Designing a minibinder against an Aliivibrio antirestriction protein

The starting design is a 93-residue minibinder that rests its first and fourth helices and a loop against an antirestriction protein from an unclassified Aliivibrio. Structures and binding outcomes here are all computed, not measured.

Target sequence: MFHKMAPTAYLILESNIYNFASKYIKDYDGGSWNFEEIEDVWYAYPHIGECVLFNPNNYFEETVDEKIAGLAITMYTYNQLAWHYHGTNNVLCEFFIDRYYTLREHCNSAEIFRFLD

Starting design: NKEFTRKKWSKLAQLLAKANKKYNKENGLDDDNIFFSMSPVELLEELEEVIEEESEEEKLEVADFLEELKKYEDSDLPLETALAKIVVKIYNQ

Predicted starting complex, target first:
Amino acid sequence: MFHKMAPTAYLILESNIYNFASKYIKDYDGGSWNFEEIEDVWYAYPHIGECVLFNPNNYFEETVDEKIAGLAITMYTYNQLAWHYHGTNNVLCEFFIDRYYTLREHCNSAEIFRFLD
Amino acid sequence: NKEFTRKKWSKLAQLLAKANKKYNKENGLDDDNIFFSMSPVELLEELEEVIEEESEEEKLEVADFLEELKKYEDSDLPLETALAKIVVKIYNQ
């Protein structure tokens, strides 16, 4: 279940997931997304089938399935939001960083770890 | 708990992302720039432009959000604060 701030935090999270999807998924053009949980932590993935996930900062570029791409983007987003709120809103910072590390502890995808590196 | 219908909030979130991307591009900001660099009036301006391309059904899905956002047109509040107030109000209707 979400915190009392969950509706606003959810909108912030989801909006930024789509923002980073447009950056890191090649030819991303919107569409419907699915939502799942790992250990009560939400992640989202686009309904696009196989796609190219890339990160120009570390030269990662691989064809992955939609769940791998979605999980990678969601984890990236949790981490970016945690950094954004660090030192300015500790409640939101902890909210996002806890979710990042929960997903990271249960993620077993070499592609995701290479994308996030 | 009436948090979100997936369709309504997903469309709003996608439009907010489009507005942010447009704003970042217009202002020479990094694609990694987090959604909150806009003021409430700047978000309103960008959203009104991106919504013009949407169907009438999609425009209706976000009309209440736009109506509430307009109330912050002259506000000095940070965007995140304005969004929190809007979300609480719409969610409780």

Helix 1 lies along target Leu11, Glu14, Ser15, Tyr18 and Asn19. The loop reaches target Ile12, Lys23 and His84, while helix 4 meets target Pro7 and Tyr85. Each trial makes substitutions in the current lead, initially this design, and is compared with it.

Problem. What does Arg6Lys/Asn20Asp/Glu80Leu do?

Solution. Predicted affinity is about the same, so the starting design stays. Lys6 still touches target Phe35, and Asp20 keeps the hydrogen bond to target Asn19. In helix 4, Leu80 trades target Ile12 and a hydrogen bond with target Tyr85 for a nonpolar contact with target Leu92.

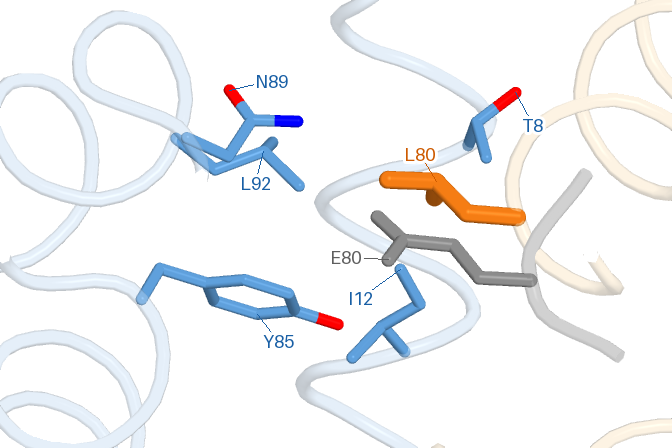
Glu80Leu near target Ile12, Tyr85 and Leu92, with the old side chain gray, the new one orange and target residues blue. Dashes in these pictures mark polar contacts in a single prediction; a bond that most other predictions lack is treated as absent in the text.

Problem. How does Gln14Arg/Ala84Leu fare?

Solution. It is predicted to weaken binding. Like glutamine, Arg14 lies against target Tyr18 and hydrogen-bonds to the backbone of target Gly31. Leu84 reaches target Met5 and Thr8, where alanine only grazed Thr8. These contacts do not explain the loss.

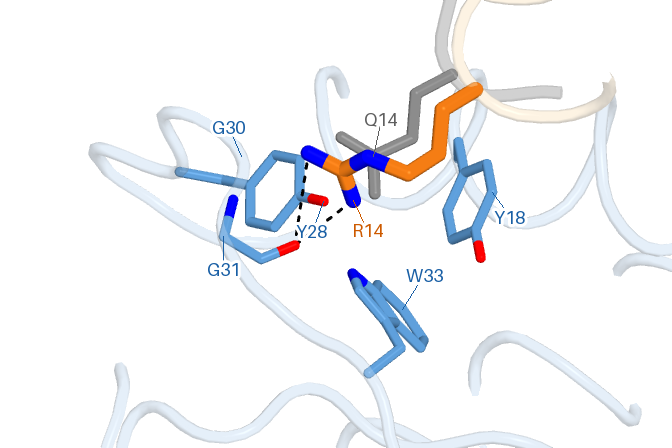
Gln14Arg near target Tyr18 and Gly31.

Problem. What follows from Ile34Leu/Leu60Glu/Tyr91Phe?

Solution. Predicted affinity increases, and all three substitutions are carried forward. In the loop, Leu34 adds target Phe20 to its contact with target His84, and Phe91 in helix 4 now meets target Pro7. Extra hydrophobic burial plausibly helps, since position 60 makes no steady target contact either way.

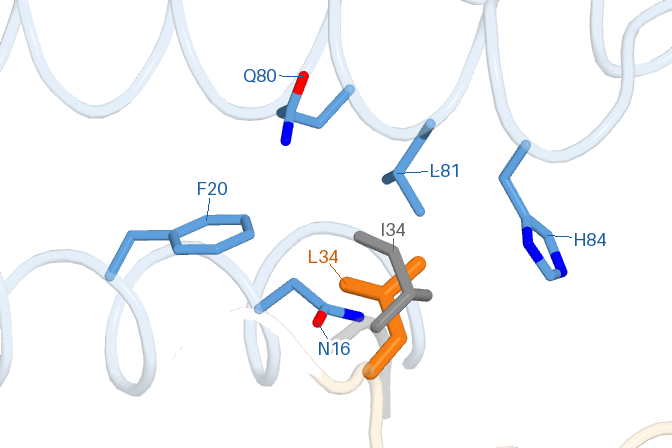
Ile34Leu near target Phe20 and His84.

Problem. What is the effect of Arg6Tyr/Ala13Asn in helix 1?

Solution. This is a poorer predicted binder. In the current lead, Arg6 forms a salt bridge with target Glu14, hydrogen-bonds to target Tyr10 and touches target Phe35. Uncharged Tyr6 holds none of these. Asn13 keeps alanine's neighbours, making position 6 the likelier cause.

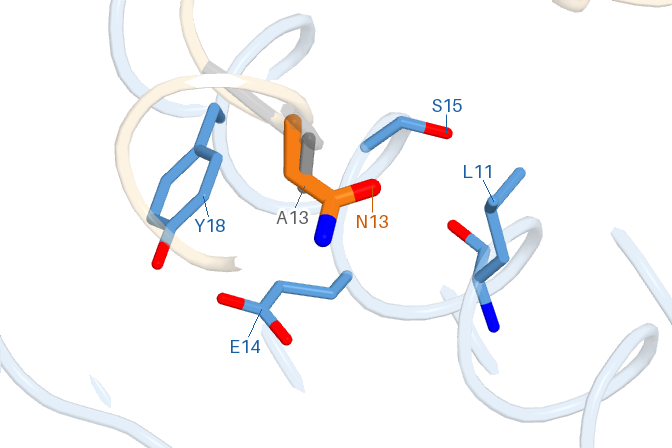
Ala13Asn near target Glu14, Ser15 and Tyr18.

Problem. How does Ala13Phe/Asp31Ser compare?

Solution. The score is essentially level, and the current lead stays. Phe13 reaches target Leu11, but binder Trp9, Leu12 and Leu16 all lose it, so the ring may merely replace existing packing. Ser31 loosens the loop's contact with target Lys23.

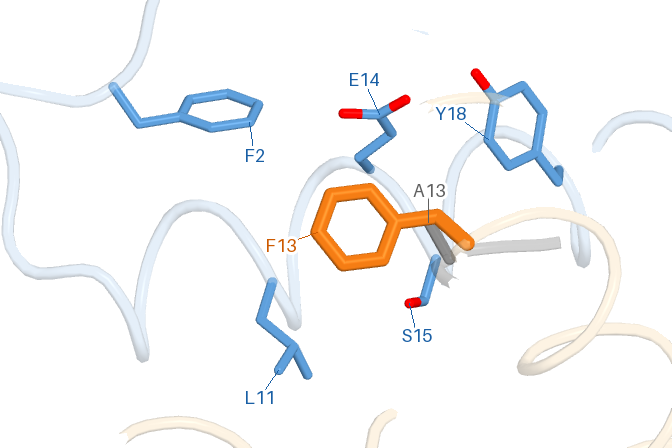
Ala13Phe near target Leu11, Glu14 and Tyr18.

Problem. What happens with Leu12Phe/Ala17Arg?

Solution. Predicted affinity decreases sharply. Leu12 had touched target Leu11, and Ala17 sat against target Tyr18 and Asn19. The variant cannot be placed reliably on the target, so its contacts are unknown. Larger side chains may crowd this face of helix 1.

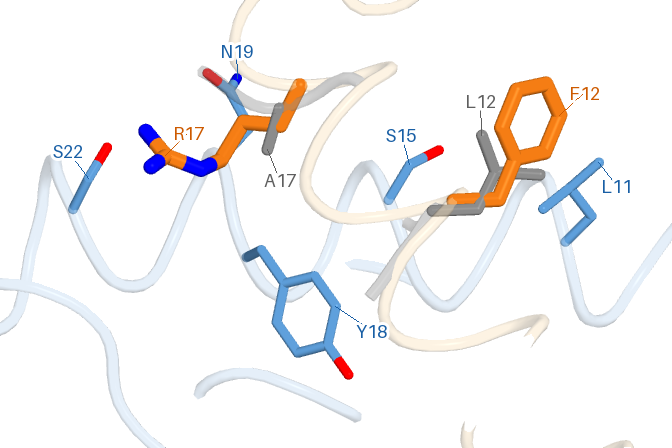
Leu12Phe/Ala17Arg near target Leu11, Tyr18 and Asn19.

Problem. What does Leu12Glu/Leu34Val do?

Solution. It is inferior by the score. Charged Glu12 gives up the hydrophobic contact with target Leu11, and the shorter Val34 keeps target His84 but loses Phe20. Binder Arg6 also loses its salt bridge. Any of these could contribute.

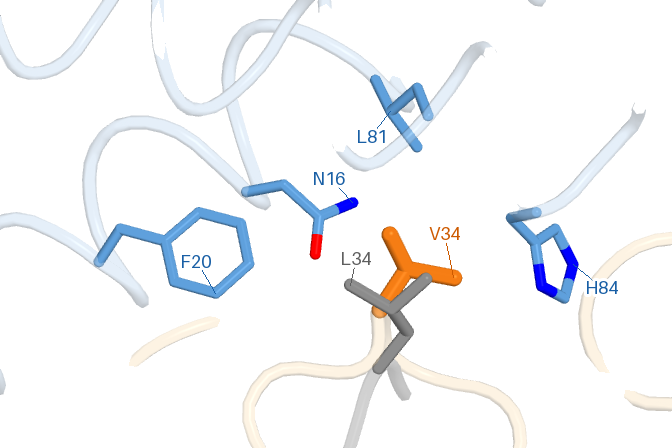
Leu34Val near target Phe20 and His84.

Problem. How does Leu34Ile/Glu80Asp/Ala84Leu fare?

Solution. Predicted affinity is lower. Ile34 keeps target Phe20 and gains Asn16, Gln80 and Leu81, but leaves His84. The shorter Asp80 still hydrogen-bonds to target Tyr85 without lying against it, and Leu84 touches target Thr8 as alanine did. Binder Phe36 loses target Leu81 and His84, so the loop may be less well seated.

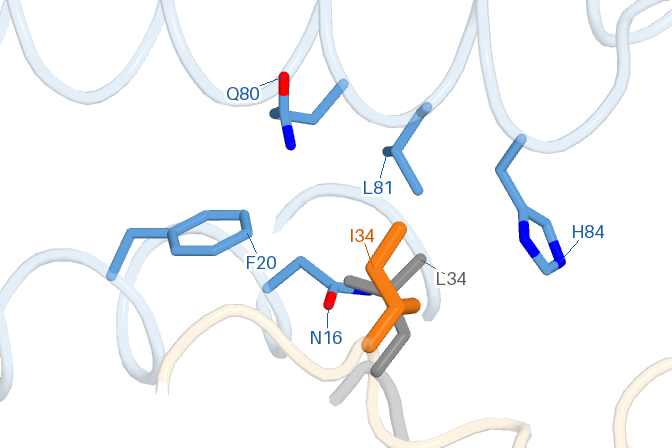
Leu34Ile near target Asn16, Phe20, Leu81 and His84.

Problem. What follows from Leu16Val/Phe36Thr/Ala84Asp?

Solution. The combination is predicted to strengthen binding and becomes the current lead. Val16 shifts from target Leu11 to Ser15. Thr36 retains only target Ile12, while neighbouring binder Phe35 gains target Leu11. Asp84 hydrogen-bonds to target Thr8, a natural partner for a carboxylate, though its share of the gain is not isolated.

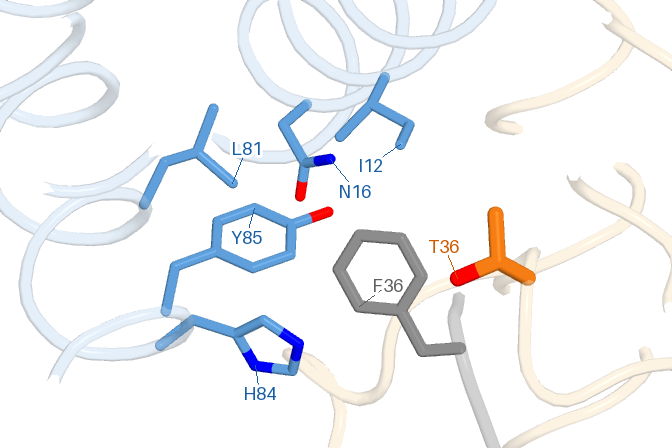
Phe36Thr near target Ile12, Leu81 and His84.

Problem. What is the effect of Ala17Val/Leu83Met/Val87Ala?

Solution. This is a much poorer predicted binder. Val17 adds target Asn19 and Met83 adds target Leu11, while Ala87 nearly loses target Pro7. The loss may reflect thinner packing at Pro7, or a branched valine fitting helix 1 less well than alanine.

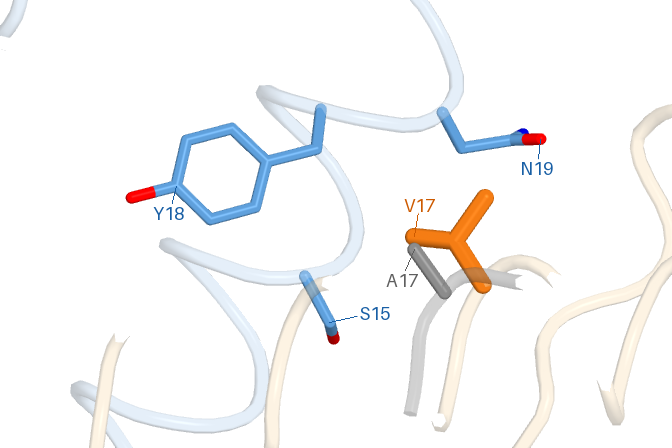
Ala17Val near target Ser15, Tyr18 and Asn19.

Problem. How does Gln14Leu/Asp84Asn compare?

Solution. Predicted affinity is far lower. Leu14 stays against target Tyr18, but its nonpolar side chain cannot hydrogen-bond to the backbone of target Gly31. Asn84 still bonds to target Thr8, which points toward position 14. However, binder Phe35 and Leu83 also lose contacts, and the missing charge at 84 could matter.

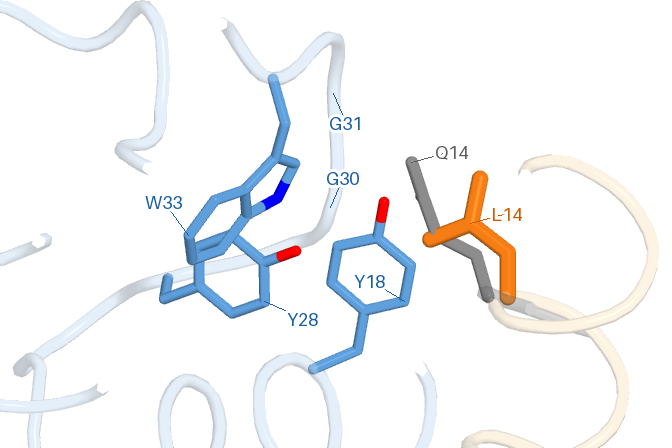
Gln14Leu near target Tyr18 and Gly31.

Problem. What happens with Gln14Asp/Asp84Tyr?

Solution. Predicted affinity decreases. Asp14 is short, hardly reaches target Tyr18 and cannot donate a hydrogen bond to target Gly31. Bulky Tyr84 exchanges the bond with target Thr8 for contact with target Met5. Both positions thus lose a polar anchor.

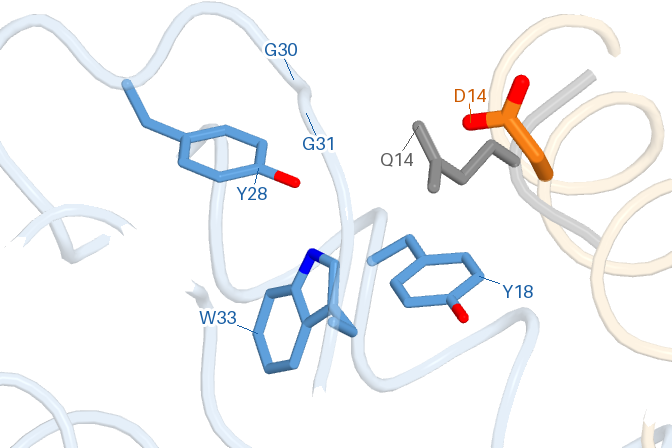
Gln14Asp near target Tyr18 and Gly31.

Problem. What does Gln14Lys/Val87Leu do?

Solution. It is superior by the score, and both substitutions are kept. Lys14 preserves glutamine's roles, with its chain along target Tyr18 and its tip bonded to the backbone of target Gly31. Leu87 extends from target Pro7 to Thr8 and Leu11, and this fuller packing is the likelier source of the gain.

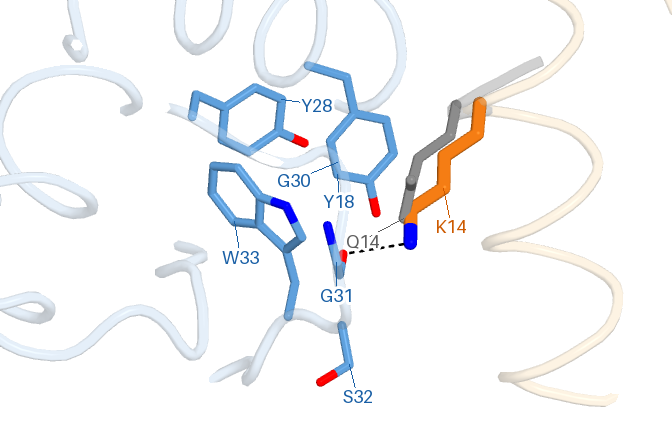
Gln14Lys near target Tyr18 and Gly31.

Problem. How does Arg6Tyr/Leu12Ile/Leu87His fare?

Solution. It is predicted to weaken binding greatly. Tyr6 again forfeits target Phe35 and the salt bridge with target Glu14. Ile12 only brushes target Leu11, and the more polar His87 keeps only target Pro7. Charge pairing and the hydrophobic cover around Leu11 appear to suffer together.

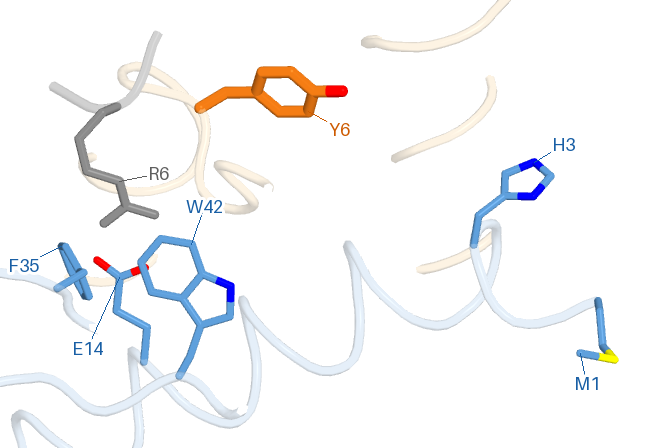
Arg6Tyr near target His3, Glu14 and Phe35.

Problem. What follows from Trp9Phe/Leu43Phe?

Solution. Predicted affinity is higher, and this becomes the current lead. Phe9 keeps target Tyr10 and Leu11 and gains His3, but loses Phe2, Pro7 and tryptophan's hydrogen bond to Glu14, which it still touches. Position 43, in helix 2, has no steady target contact before or after. The smaller ring at 9 may fit better, but the contacts leave the gain unexplained.

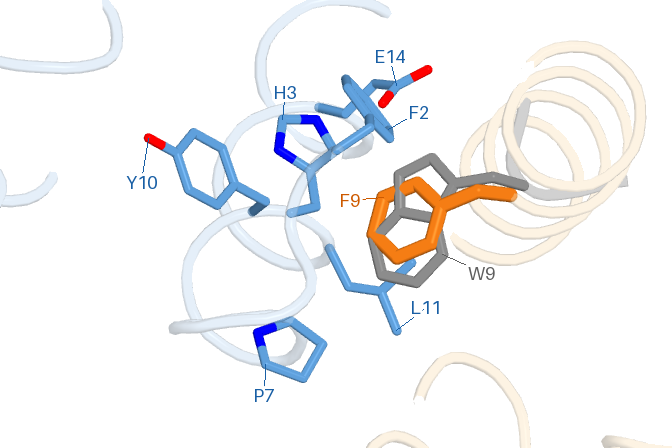
Trp9Phe near target His3, Tyr10, Leu11 and Glu14.

Problem. What is the effect of Ala17Gln/Asp84Leu?

Solution. The variant is inferior by the score. Gln17 spreads onto target Tyr18 and Asn19 but loses the backbone hydrogen bond to Asn19. Leu84 touches target Met5 and keeps its backbone bond to target Thr8, but not the side-chain bond. Added contact apparently fails to repay these losses.

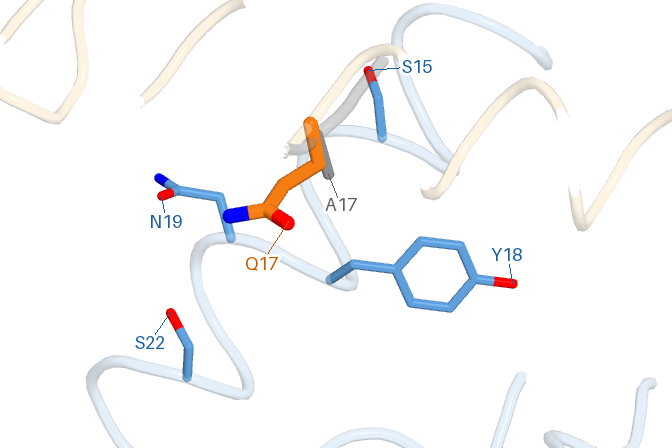
Ala17Gln near target Ser15, Tyr18 and Asn19.

The best design overall carries Trp9Phe/Gln14Lys/Leu16Val/Ile34Leu/Phe36Thr/Leu43Phe/Leu60Glu/Ala84Asp/Val87Leu/Tyr91Phe. It is a far better predicted binder than the start, with a confidently modelled interface.

Final design: NKEFTRKKFSKLAKLVAKANKKYNKENGLDDDNLFTSMSPVEFLEELEEVIEEESEEEKEEVADFLEELKKYEDSDLPLETALDKILVKIFNQ

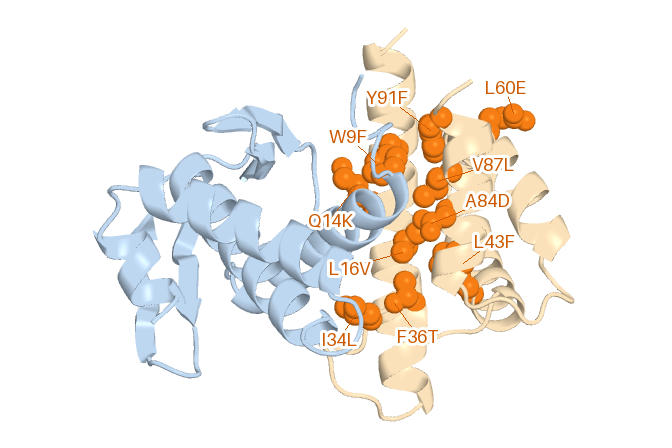
The final complex, with the target pale blue, the binder pale orange and side chains that differ from the start as orange spheres.

Substitutions always came in groups, so preferences at single positions are inferences. The predictions favor hydrophobic cover of target Leu11 by binder Phe9, Leu12, Phe35 and Leu87, with Leu87 also spanning target Pro7 and Thr8. In the loop they favor Leu34 beside target His84.

Around this core, they favor polar anchors: a positive residue at binder position 6 near target Glu14, a long hydrogen-bond donor at 14 running past target Tyr18 to Gly31, and aspartate at 84 facing target Thr8. Reaching Gly31 is not sufficient, since the Arg14 variant did so and scored lower.

The predictions argue against enlarging binder Ala17, replacing Leu12, or placing tyrosine at 6, leucine or aspartate at 14, bulky side chains at 84, or alanine or histidine at 87.